Biochemist: What surface does the antibody cover on this Hpt domain-containing protein from Rhodobacterales?

The target sequence is: MIDWNKVHELREDIGREDFSEVVDLFLEEVELTIAALGNADRSMEHDLHFLKGSASNLGFVAFADLCRQGETAASQGNAGKVNVPEIVGIYRDSKDAFLTDFDLKLAG

The starting Fv is: VH: QVQLVQSGAEVKKPGSSVKVSCKASGYTFIIHAISWVRQAPGQGLEWIGGIIPIFGIANYNAKFQGRVTITVDKSTTTAYMELSSLRSEDTAVYFCARSHVKVKKPGMDVWGQGTTVTVSS VL: DIQMTQSPSSLSASVGDRVTITCKASQSGDINVAWYQQKPGKAPKFLIYANSNLHSGVPDRFSGSGSGTDFTLTISSLQPEDFATYFCQQDYNYILTFGQGTKLEIK

Co-folded model of the target and the binder:
């Protein structure tokens, strides 16, 4: 569910002092995008492209895979087949796993 | 101080490619979007595309989709824009600009000095 | 994509005048508009973000307003350094679009 090697890599790229704040900004932007996902005045393909990239950088590998599948479906004219509730659910599970293990996995 | 410094002017033939660099300094590079904007002589501003370095995701103006690639090198804090299959109408000044932190509402608060690209036969 | 139409395309005014430039979006949405000033041979300068917020260091004679599809930039008392071209810019759904510009010239 979480690729902690990716999370360590992200922390090295950002720096330890700023990491927590940047992660909070990530989660905030992802959650705003999820809340708008499927709205008629938005591009589902563009939203899922963003979510895929963000998920990959946070190491949310299961969430990233569902976003990738949804992006592909939307790009082929099948946006109506995207399972938005499943994408929301996997994000919630990924966030809970990430925050639960955050201090333990990022120690040292 | 926040600074974006671009590579020098280029003269190109039709059908070739150009790659413009944009070196960022004075801020945390990976959390701010970089956009590329061009201005043909006597014309207005035209957004080409942008990238958020931390996400590694680029978005493009549909007009340029298929001809433009925007990339970053995190280790040198440098963004790149490569435009291929050049035409005379691609003659312009090319700017890089840093966006506000909020992805959905980017204002371009710091601009590079511009790079003149001339496409002539 | 949302198109932004500025009016007027050019404007002549005197120092001390109140100037209003408008930008209209081709469709409604959760649109945020930024405004820029550009002098010849220079990069654009950031003035206003999120429709009405003044960027740091911008004189308070500049103001922005609007919502929906109609947005305005106002200069309450024009100064000699304000003669420039002004652009609006929207950012919606990962795509940015500029208006065509308004050239403000000294009368």
């Amino acid at each position: 569910m979480i690729d902690w090697n990716k999370v360590h890599e992200l922390r090295e790229d950002i720096g330890r002092e700023d990491f927590s704040e940047v992660v909070d900004l990530f989660l905030e932007e992802v959650e705003l995008t999820i809340a708008a996902l499927g709205n008629a005045d938005r591009s589902m393909e563009h939203d899922l492209h963003f979510l895929k990239g963000s998920a990959s950088n946070l190491g949310f590998v299961a969430f990233a895979d569902l976003c990738r599948q949804g992006e592909t479906a939307a790009s082929q004219g099948n946006a109506g087949k995207v399972n938005v509730p499943e994408i929301v659910g996997i994000y919630r599970d990924s966030k809970d796993a990430f925050l639960t293990d955050f201090d333990l996995k990022l120690a040292g | 101080q926040v600074q974006l410094v671009q590579s020098g002017a280029e003269v190109k033939k039709p059908g070739s490619s150009v790659k413009v660099s944009c070196k960022a300094s004075g801020y945390t590079f990976i959390i701010h979007a970089i956009s590329w904007v061009r201005q043909a002589p006597g014309q207005g501003l035209e957004w080409i595309g942008g990238i958020i370095p931390i996400f590694g995701i680029a978005n493009y103006n549909a007009k340029f989709q298929g001809r433009v690639t925007i990339t970053v090198d995190k280790s040198t804090t440098t963004a790149y824009m490569e435009l291929s299959s050049l035409r005379s109408e691609d003659t312009a000044v090319y700017f890089c600009a840093r966006s506000h932190v909020k992805v959905k509402k980017p204002g371009m608060d710091v601009w590079g000095q511009g790079t003149t690209v001339t496409v002539s036969s | 994509d949302i198109q932004m139409t500025q009016s007027p395309s050019s404007l002549s005014a005197s120092v001390g005048d109140r100037v209003t430039i408008t930008c209209k979006a081709s469709q409604s949405g959760d649109i945020n508009v930024a405004w820029y000033q550009q002098k010849p041979g220079k990069a654009p300068k950031f003035l206003i973000y999120a429709n009405s917020n003044l960027h740091s260091g911008v004189p308070d004679r500049f103001s922005g307003s609007g919502s929906g599809t109609d947005f305005t930039l106002t200069i309450s008392s024009l100064q000699p350094e304000d003669f420039a071209t002004y652009f609006c810019q929207q950012d919606y759904n990962y795509i940015l679009t500029f208006g065509q510009g308004t050239k403000l010239e000294i009368k």

Structural biologist: A mostly helical face. Numbering sequentially along each chain, the heavy chain covers a hydrophobic patch around target Leu10, Ile14, Phe26 and Phe50, while the light chain meets a polar stretch from loop residue Asp41 to Asp47. All structures and outcomes here are predictions, with no measured affinities behind them.

Biochemist: What does the first trial, heavy Phe55Leu, do?

Structural biologist: It is computed to be unfavorable. In CDR-H2, Phe55 rests against target Phe26, Phe50 and Ser54, with a backbone hydrogen bond to Asn57. The leucine variant has no reliable placement, but a smaller side chain may fill this aromatic site poorly.

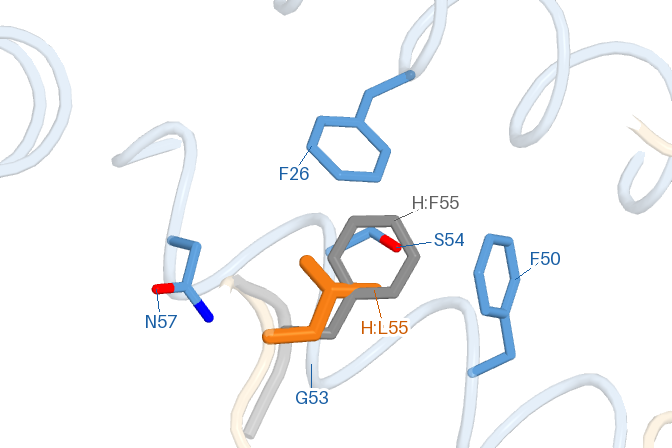
Heavy Phe55Leu, with the old side chain gray, the new one orange, and target Phe26, Phe50, Ser54 and Asn57 blue. Throughout, dashed lines are the polar contacts of just the one model drawn; the text follows the consensus of the predictions, so the two can differ.

Biochemist: And light Tyr92Arg?

Structural biologist: That variant is less likely to bind, by the model. This CDR-L3 tyrosine lies against target Asp41 and hydrogen-bonds to its side chain and backbone. Arginine could in principle pair with the acid, but no dependable structure shows it doing so.

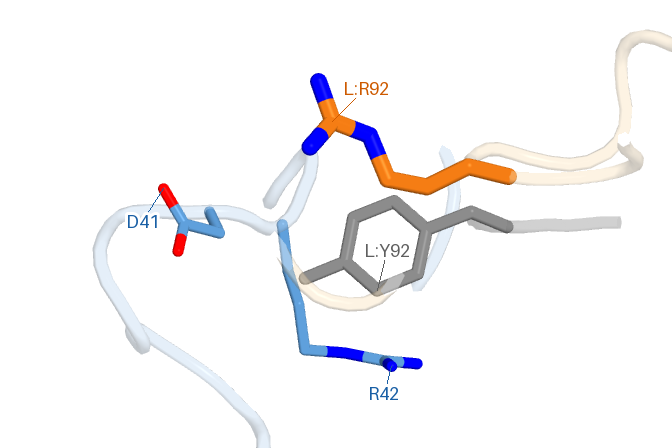
Light Tyr92Arg beside target Asp41 and Arg42.

Biochemist: What about heavy Phe55Thr/light Tyr94Pro?

Structural biologist: The pair is computed to be unfavorable. Besides the heavy Phe55 ring, it removes light Tyr94, which contacts target His46, Asp47 and Phe50 and hydrogen-bonds to Asp47. The new arrangement is uncertain, and neither mutation can be blamed alone.

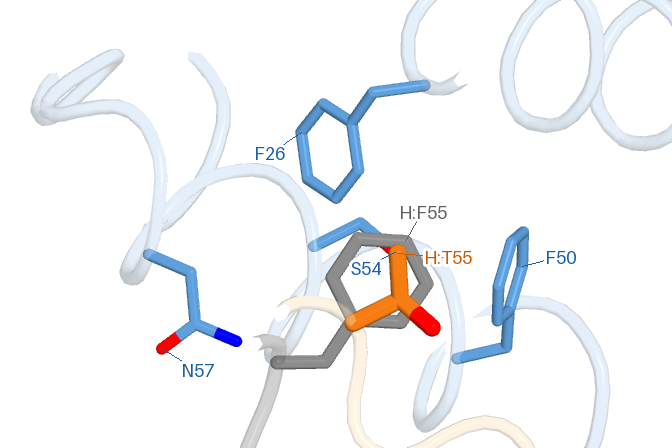
Heavy Phe55Thr with target Phe26, Phe50, Ser54 and Asn57.

Biochemist: How does heavy Ile30Asn fare?

Structural biologist: Predicted binding is about the same, so the parent sequence, our best so far, stays. Ile30 in CDR-H1 touches target Asp13 and Ile14. Those contacts seem dispensable, though the asparagine's placement is unclear.

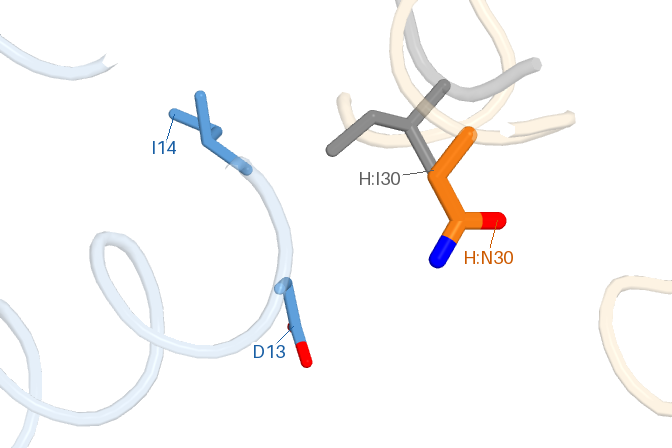
Heavy Ile30Asn near target Asp13 and Ile14.

Biochemist: And heavy Thr28His, in the same loop?

Structural biologist: It is computed to be neutral and is not kept. Threonine only grazes target Asp18, whereas histidine lies against it and forms a hydrogen bond. That bond may simply replace one with water.

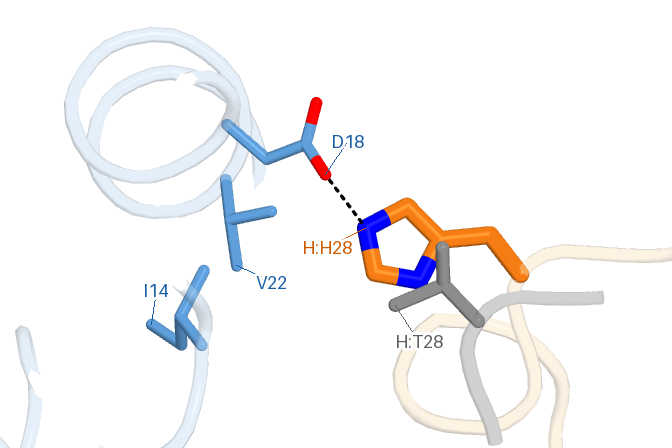
Heavy Thr28His with target Ile14, Asp18 and Val22.

Biochemist: What happens with heavy Ile54Leu?

Structural biologist: The model finds little difference, and isoleucine stays. In CDR-H2, it meets target Leu10, Ile14 and Phe26, with a backbone hydrogen bond to Asn57. Leucine only brushes Leu10, Ile14, Val22 and Asn57, so the contacts don't explain the tie.

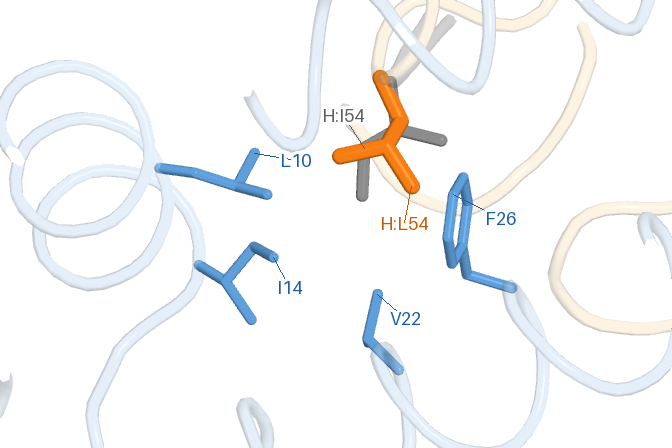
Heavy Ile54Leu among target Leu10, Ile14, Val22 and Phe26.

Biochemist: And heavy Thr28Phe/Asn59Asp?

Structural biologist: Binding is about as likely as before, by the model, and neither is kept. Phenylalanine extends threonine's faint contact to cover target Asp18 and Val22. Heavy position 59, in CDR-H2, hardly reaches target His49 with either side chain.

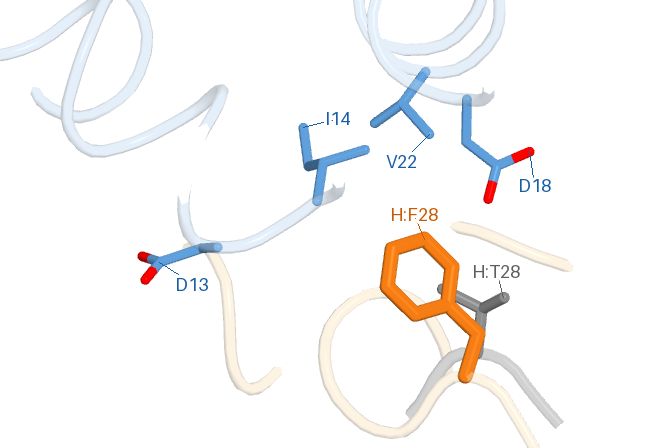
Heavy Thr28Phe with target Asp13, Ile14, Asp18 and Val22.

Biochemist: What about heavy Ala58Thr/light Tyr92Lys?

Structural biologist: This variant is more likely to bind, by the model, and becomes the parent sequence. Heavy Ala58 in CDR-H2 scarcely meets target His49, while Thr58 makes a backbone hydrogen bond to it. Light Lys92 keeps the bond to target Asp41's backbone and forms a salt bridge with its side chain. Elsewhere, heavy Lys102 gains contact with target Glu29, and light Asn93 bonds to target Ser43's backbone. This trial alone cannot divide the credit.

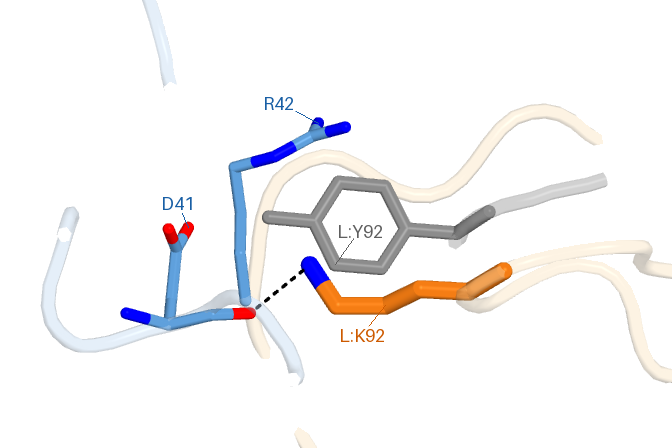
Light Tyr92Lys beside target Asp41 and Arg42.

Biochemist: From that parent sequence, what does light Tyr94Val do?

Structural biologist: It is computed to be strongly unfavorable, with no trustworthy pose. Valine lacks the hydroxyl for bonding to target Asp47 and is probably too short to span His46 and Phe50 as tyrosine does.

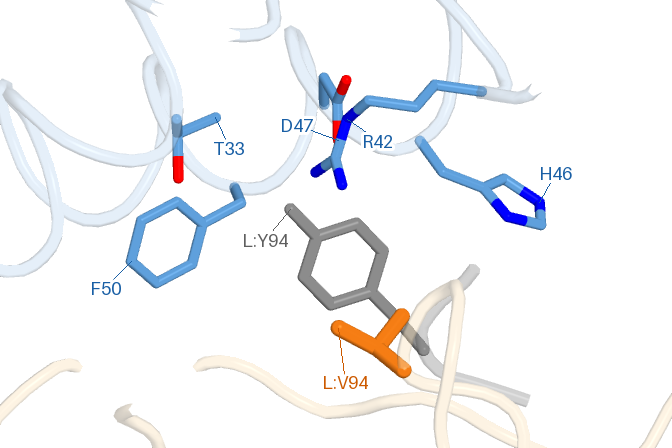
Light Tyr94Val with target Thr33, His46, Asp47 and Phe50.

Biochemist: And heavy Phe55Val/light Ile95Arg?

Structural biologist: By the model, binding becomes far less likely. In the parent sequence, heavy Phe55 contacts target Phe26 and Ser54, and light Ile95 in CDR-L3 leans on His46. Losing the ring or adding a bulky charge could each hurt, and the complex is too uncertain to say which does.

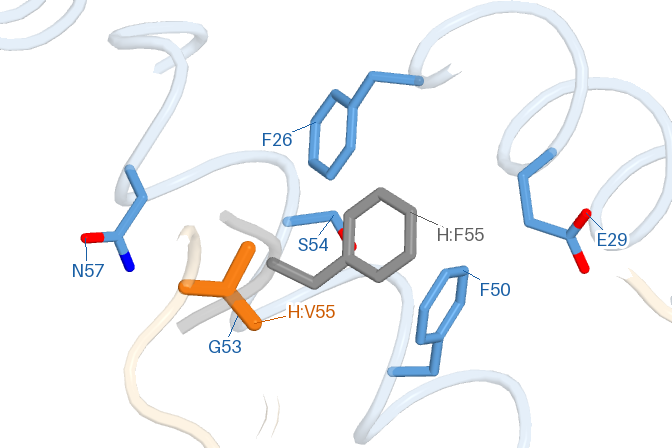
Heavy Phe55Val with target Phe26, Phe50, Ser54 and Asn57.

Biochemist: What about heavy Phe55Met alone?

Structural biologist: That is computed to be highly unfavorable. Methionine cannot be placed with confidence where the ring meets target Phe26 and Ser54. Together with leucine, it suggests that the site needs a flat aromatic shape as well as hydrophobicity.

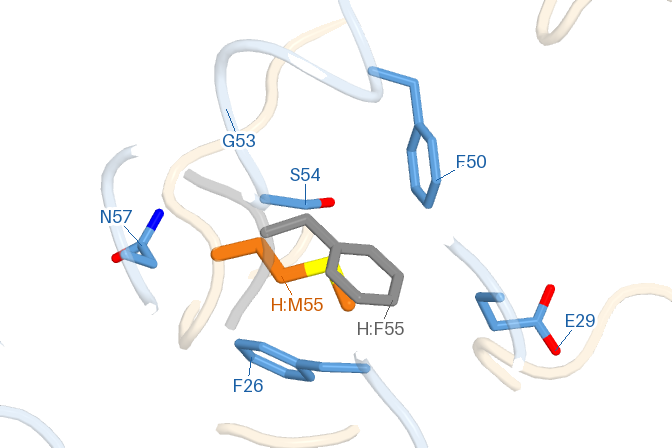
Heavy Phe55Met with target Phe26, Phe50, Ser54 and Asn57.

Biochemist: How does light Asn93Leu come out?

Structural biologist: Much less likely to bind, by the model. This CDR-L3 asparagine touches target Ser43 and hydrogen-bonds to its backbone. Leucine is similar in size but nonpolar, a plausible cause, although its own contacts are unresolved.

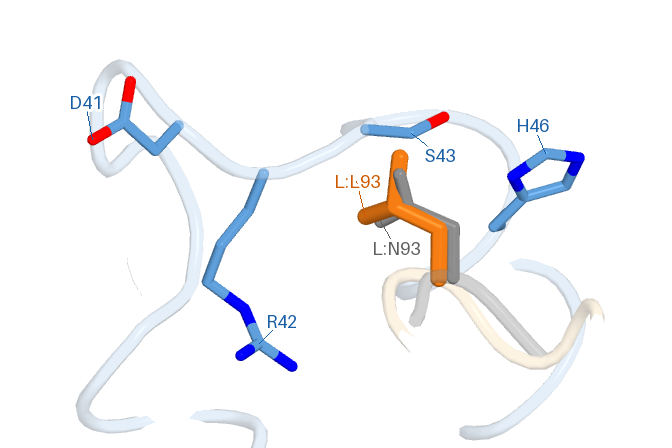
Light Asn93Leu near target Asp41, Arg42, Ser43 and His46.

Biochemist: And heavy Lys102Val?

Structural biologist: The mutation is computed to be unfavorable. Lys102 in CDR-H3 lies along target Leu25 and Glu29. Valine meets Leu25 and Phe26 instead, and neighboring heavy Val103 loses its backbone hydrogen bond to Glu29. A long, positive side chain probably suits this acidic edge better.

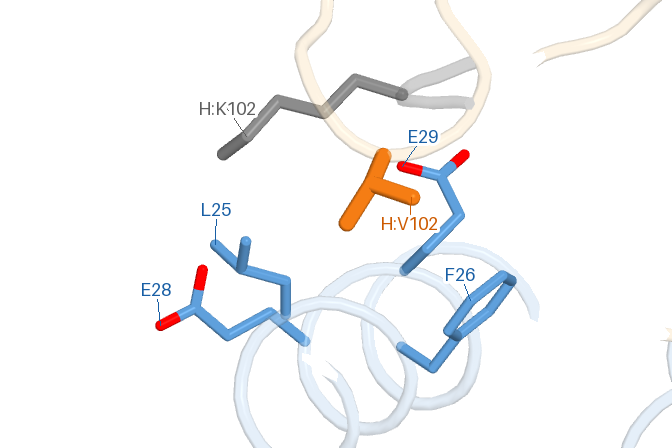
Heavy Lys102Val with target Leu25, Phe26, Glu28 and Glu29.

Biochemist: What does heavy Ile54Leu do in the current parent sequence?

Structural biologist: Here it is computed to be favorable, and it is carried forward. Isoleucine in this background contacts only target Phe26, while leucine reaches Leu10, Ile14 and Phe26. Given the earlier tie, the value of leucine's different branching seems to depend on how the surrounding loop sits.

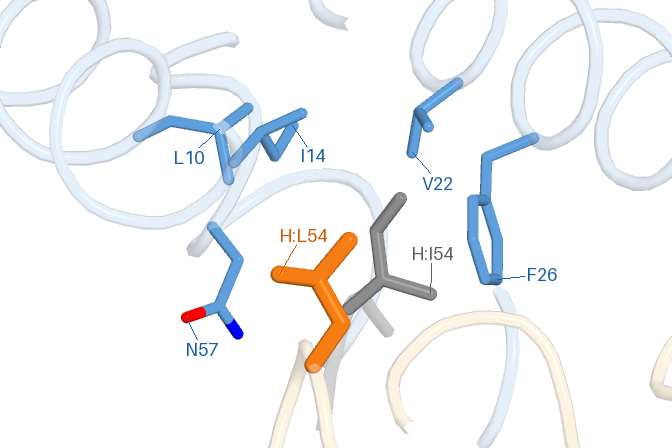
Heavy Ile54Leu among target Leu10, Ile14, Val22, Phe26 and Asn57.

Biochemist: And light Lys92Tyr?

Structural biologist: Restoring tyrosine makes binding more likely, by the model, and gives a new parent sequence. The salt bridge and backbone bond to target Asp41 go, but tyrosine hydrogen-bonds to that residue and lies against both it and Arg42. Light Asn93 gains a bond to target Asp47 while losing packing against Ser43, and light Tyr94 switches its bond from Asp47 to target Thr33. Light Asp30 also no longer sits close to target Asp41, which may ease repulsion.

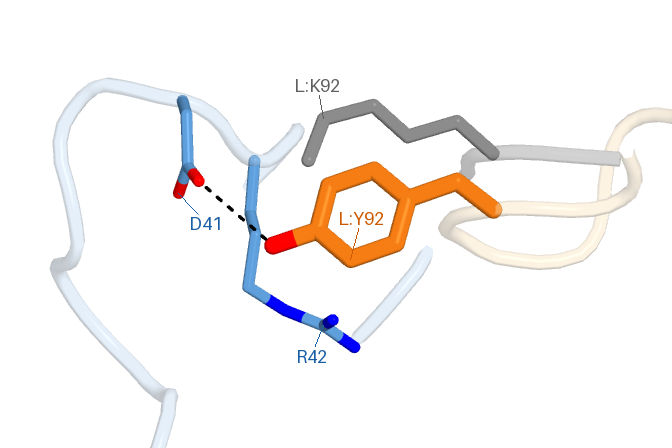
Light Lys92Tyr beside target Asp41 and Arg42.

Biochemist: What about light Tyr92Gln?

Structural biologist: It is computed to be unfavorable. Glutamine only skims target Asp41, giving up the hydrogen bond and the Arg42 contact. Polarity alone apparently cannot replace tyrosine's broad ring.

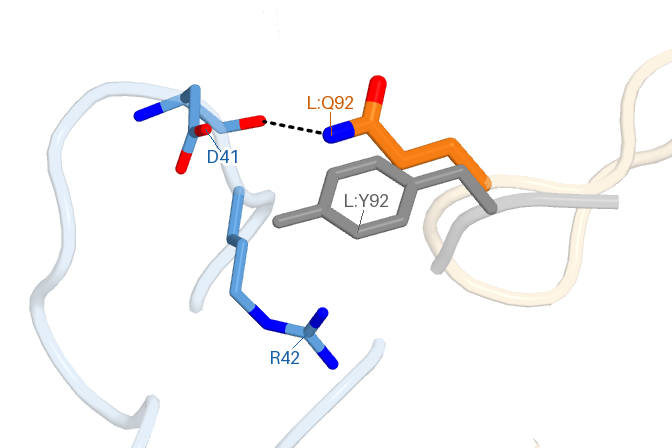
Light Tyr92Gln beside target Asp41 and Arg42.

Biochemist: And light Gln27Asn?

Structural biologist: The prediction is essentially unchanged, so glutamine stays. From CDR-L1 it makes only glancing contact with target Asp41, and the shorter asparagine has no persistent partner. There seems little to lose here.

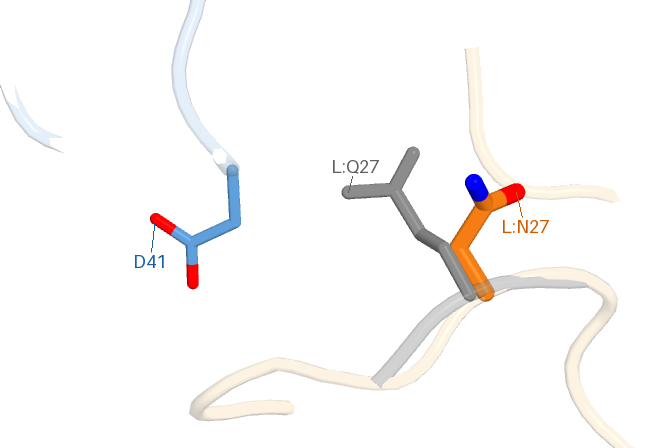
Light Gln27Asn near target Asp41.

Biochemist: Which design is best overall?

Structural biologist: The one carrying heavy Ile54Leu/Ala58Thr, with the starting light chain: VH: QVQLVQSGAEVKKPGSSVKVSCKASGYTFIIHAISWVRQAPGQGLEWIGGIIPLFGITNYNAKFQGRVTITVDKSTTTAYMELSSLRSEDTAVYFCARSHVKVKKPGMDVWGQGTTVTVSS VL: DIQMTQSPSSLSASVGDRVTITCKASQSGDINVAWYQQKPGKAPKFLIYANSNLHSGVPDRFSGSGSGTDFTLTISSLQPEDFATYFCQQDYNYILTFGQGTKLEIK

It is far more likely to bind than the start, by the model, though its interface is predicted with only moderate confidence. Since Ile54Leu alone is neutral, Thr58 appears to matter, at least alongside Leu54.

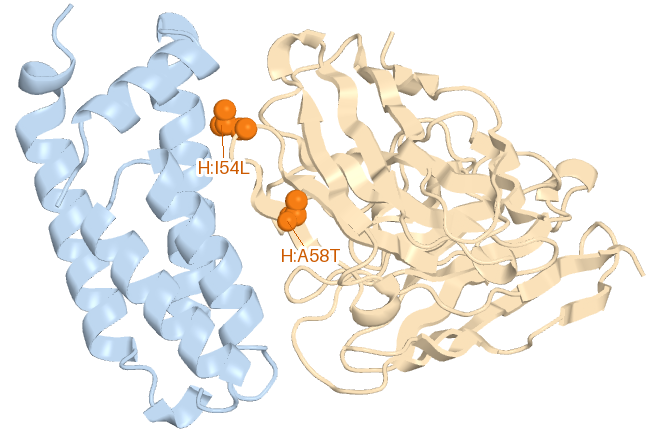
The final complex, with the target pale blue, the binder pale orange, and heavy Ile54Leu/Ala58Thr as orange spheres.

Biochemist: So what does this target want from a binder?

Structural biologist: The predictions favor a hydrophobic CDR-H2. Heavy Phe55 supplies a ring against target Phe26 and Ser54, heavy Leu54 covers Leu10 and Ile14, and heavy Ile52 and Ile57 meet Phe50, with heavy Thr58 adding a backbone bond to His49. At the acidic edge they favor heavy Lys102, which forms a salt bridge with target Glu28 in the final design.

On the light chain, they favor tyrosines at 92 and 94 around a polar Asn93, combining broad contact with hydrogen bonds to target Thr33, Asp41, Ser43 and Asp47. They disfavor removing the rings at heavy 55 or light 94, arginine or glutamine at light 92, leucine at light 93 and valine at heavy 102. Extra contact at the rim, as at heavy 28, brings no predicted gain.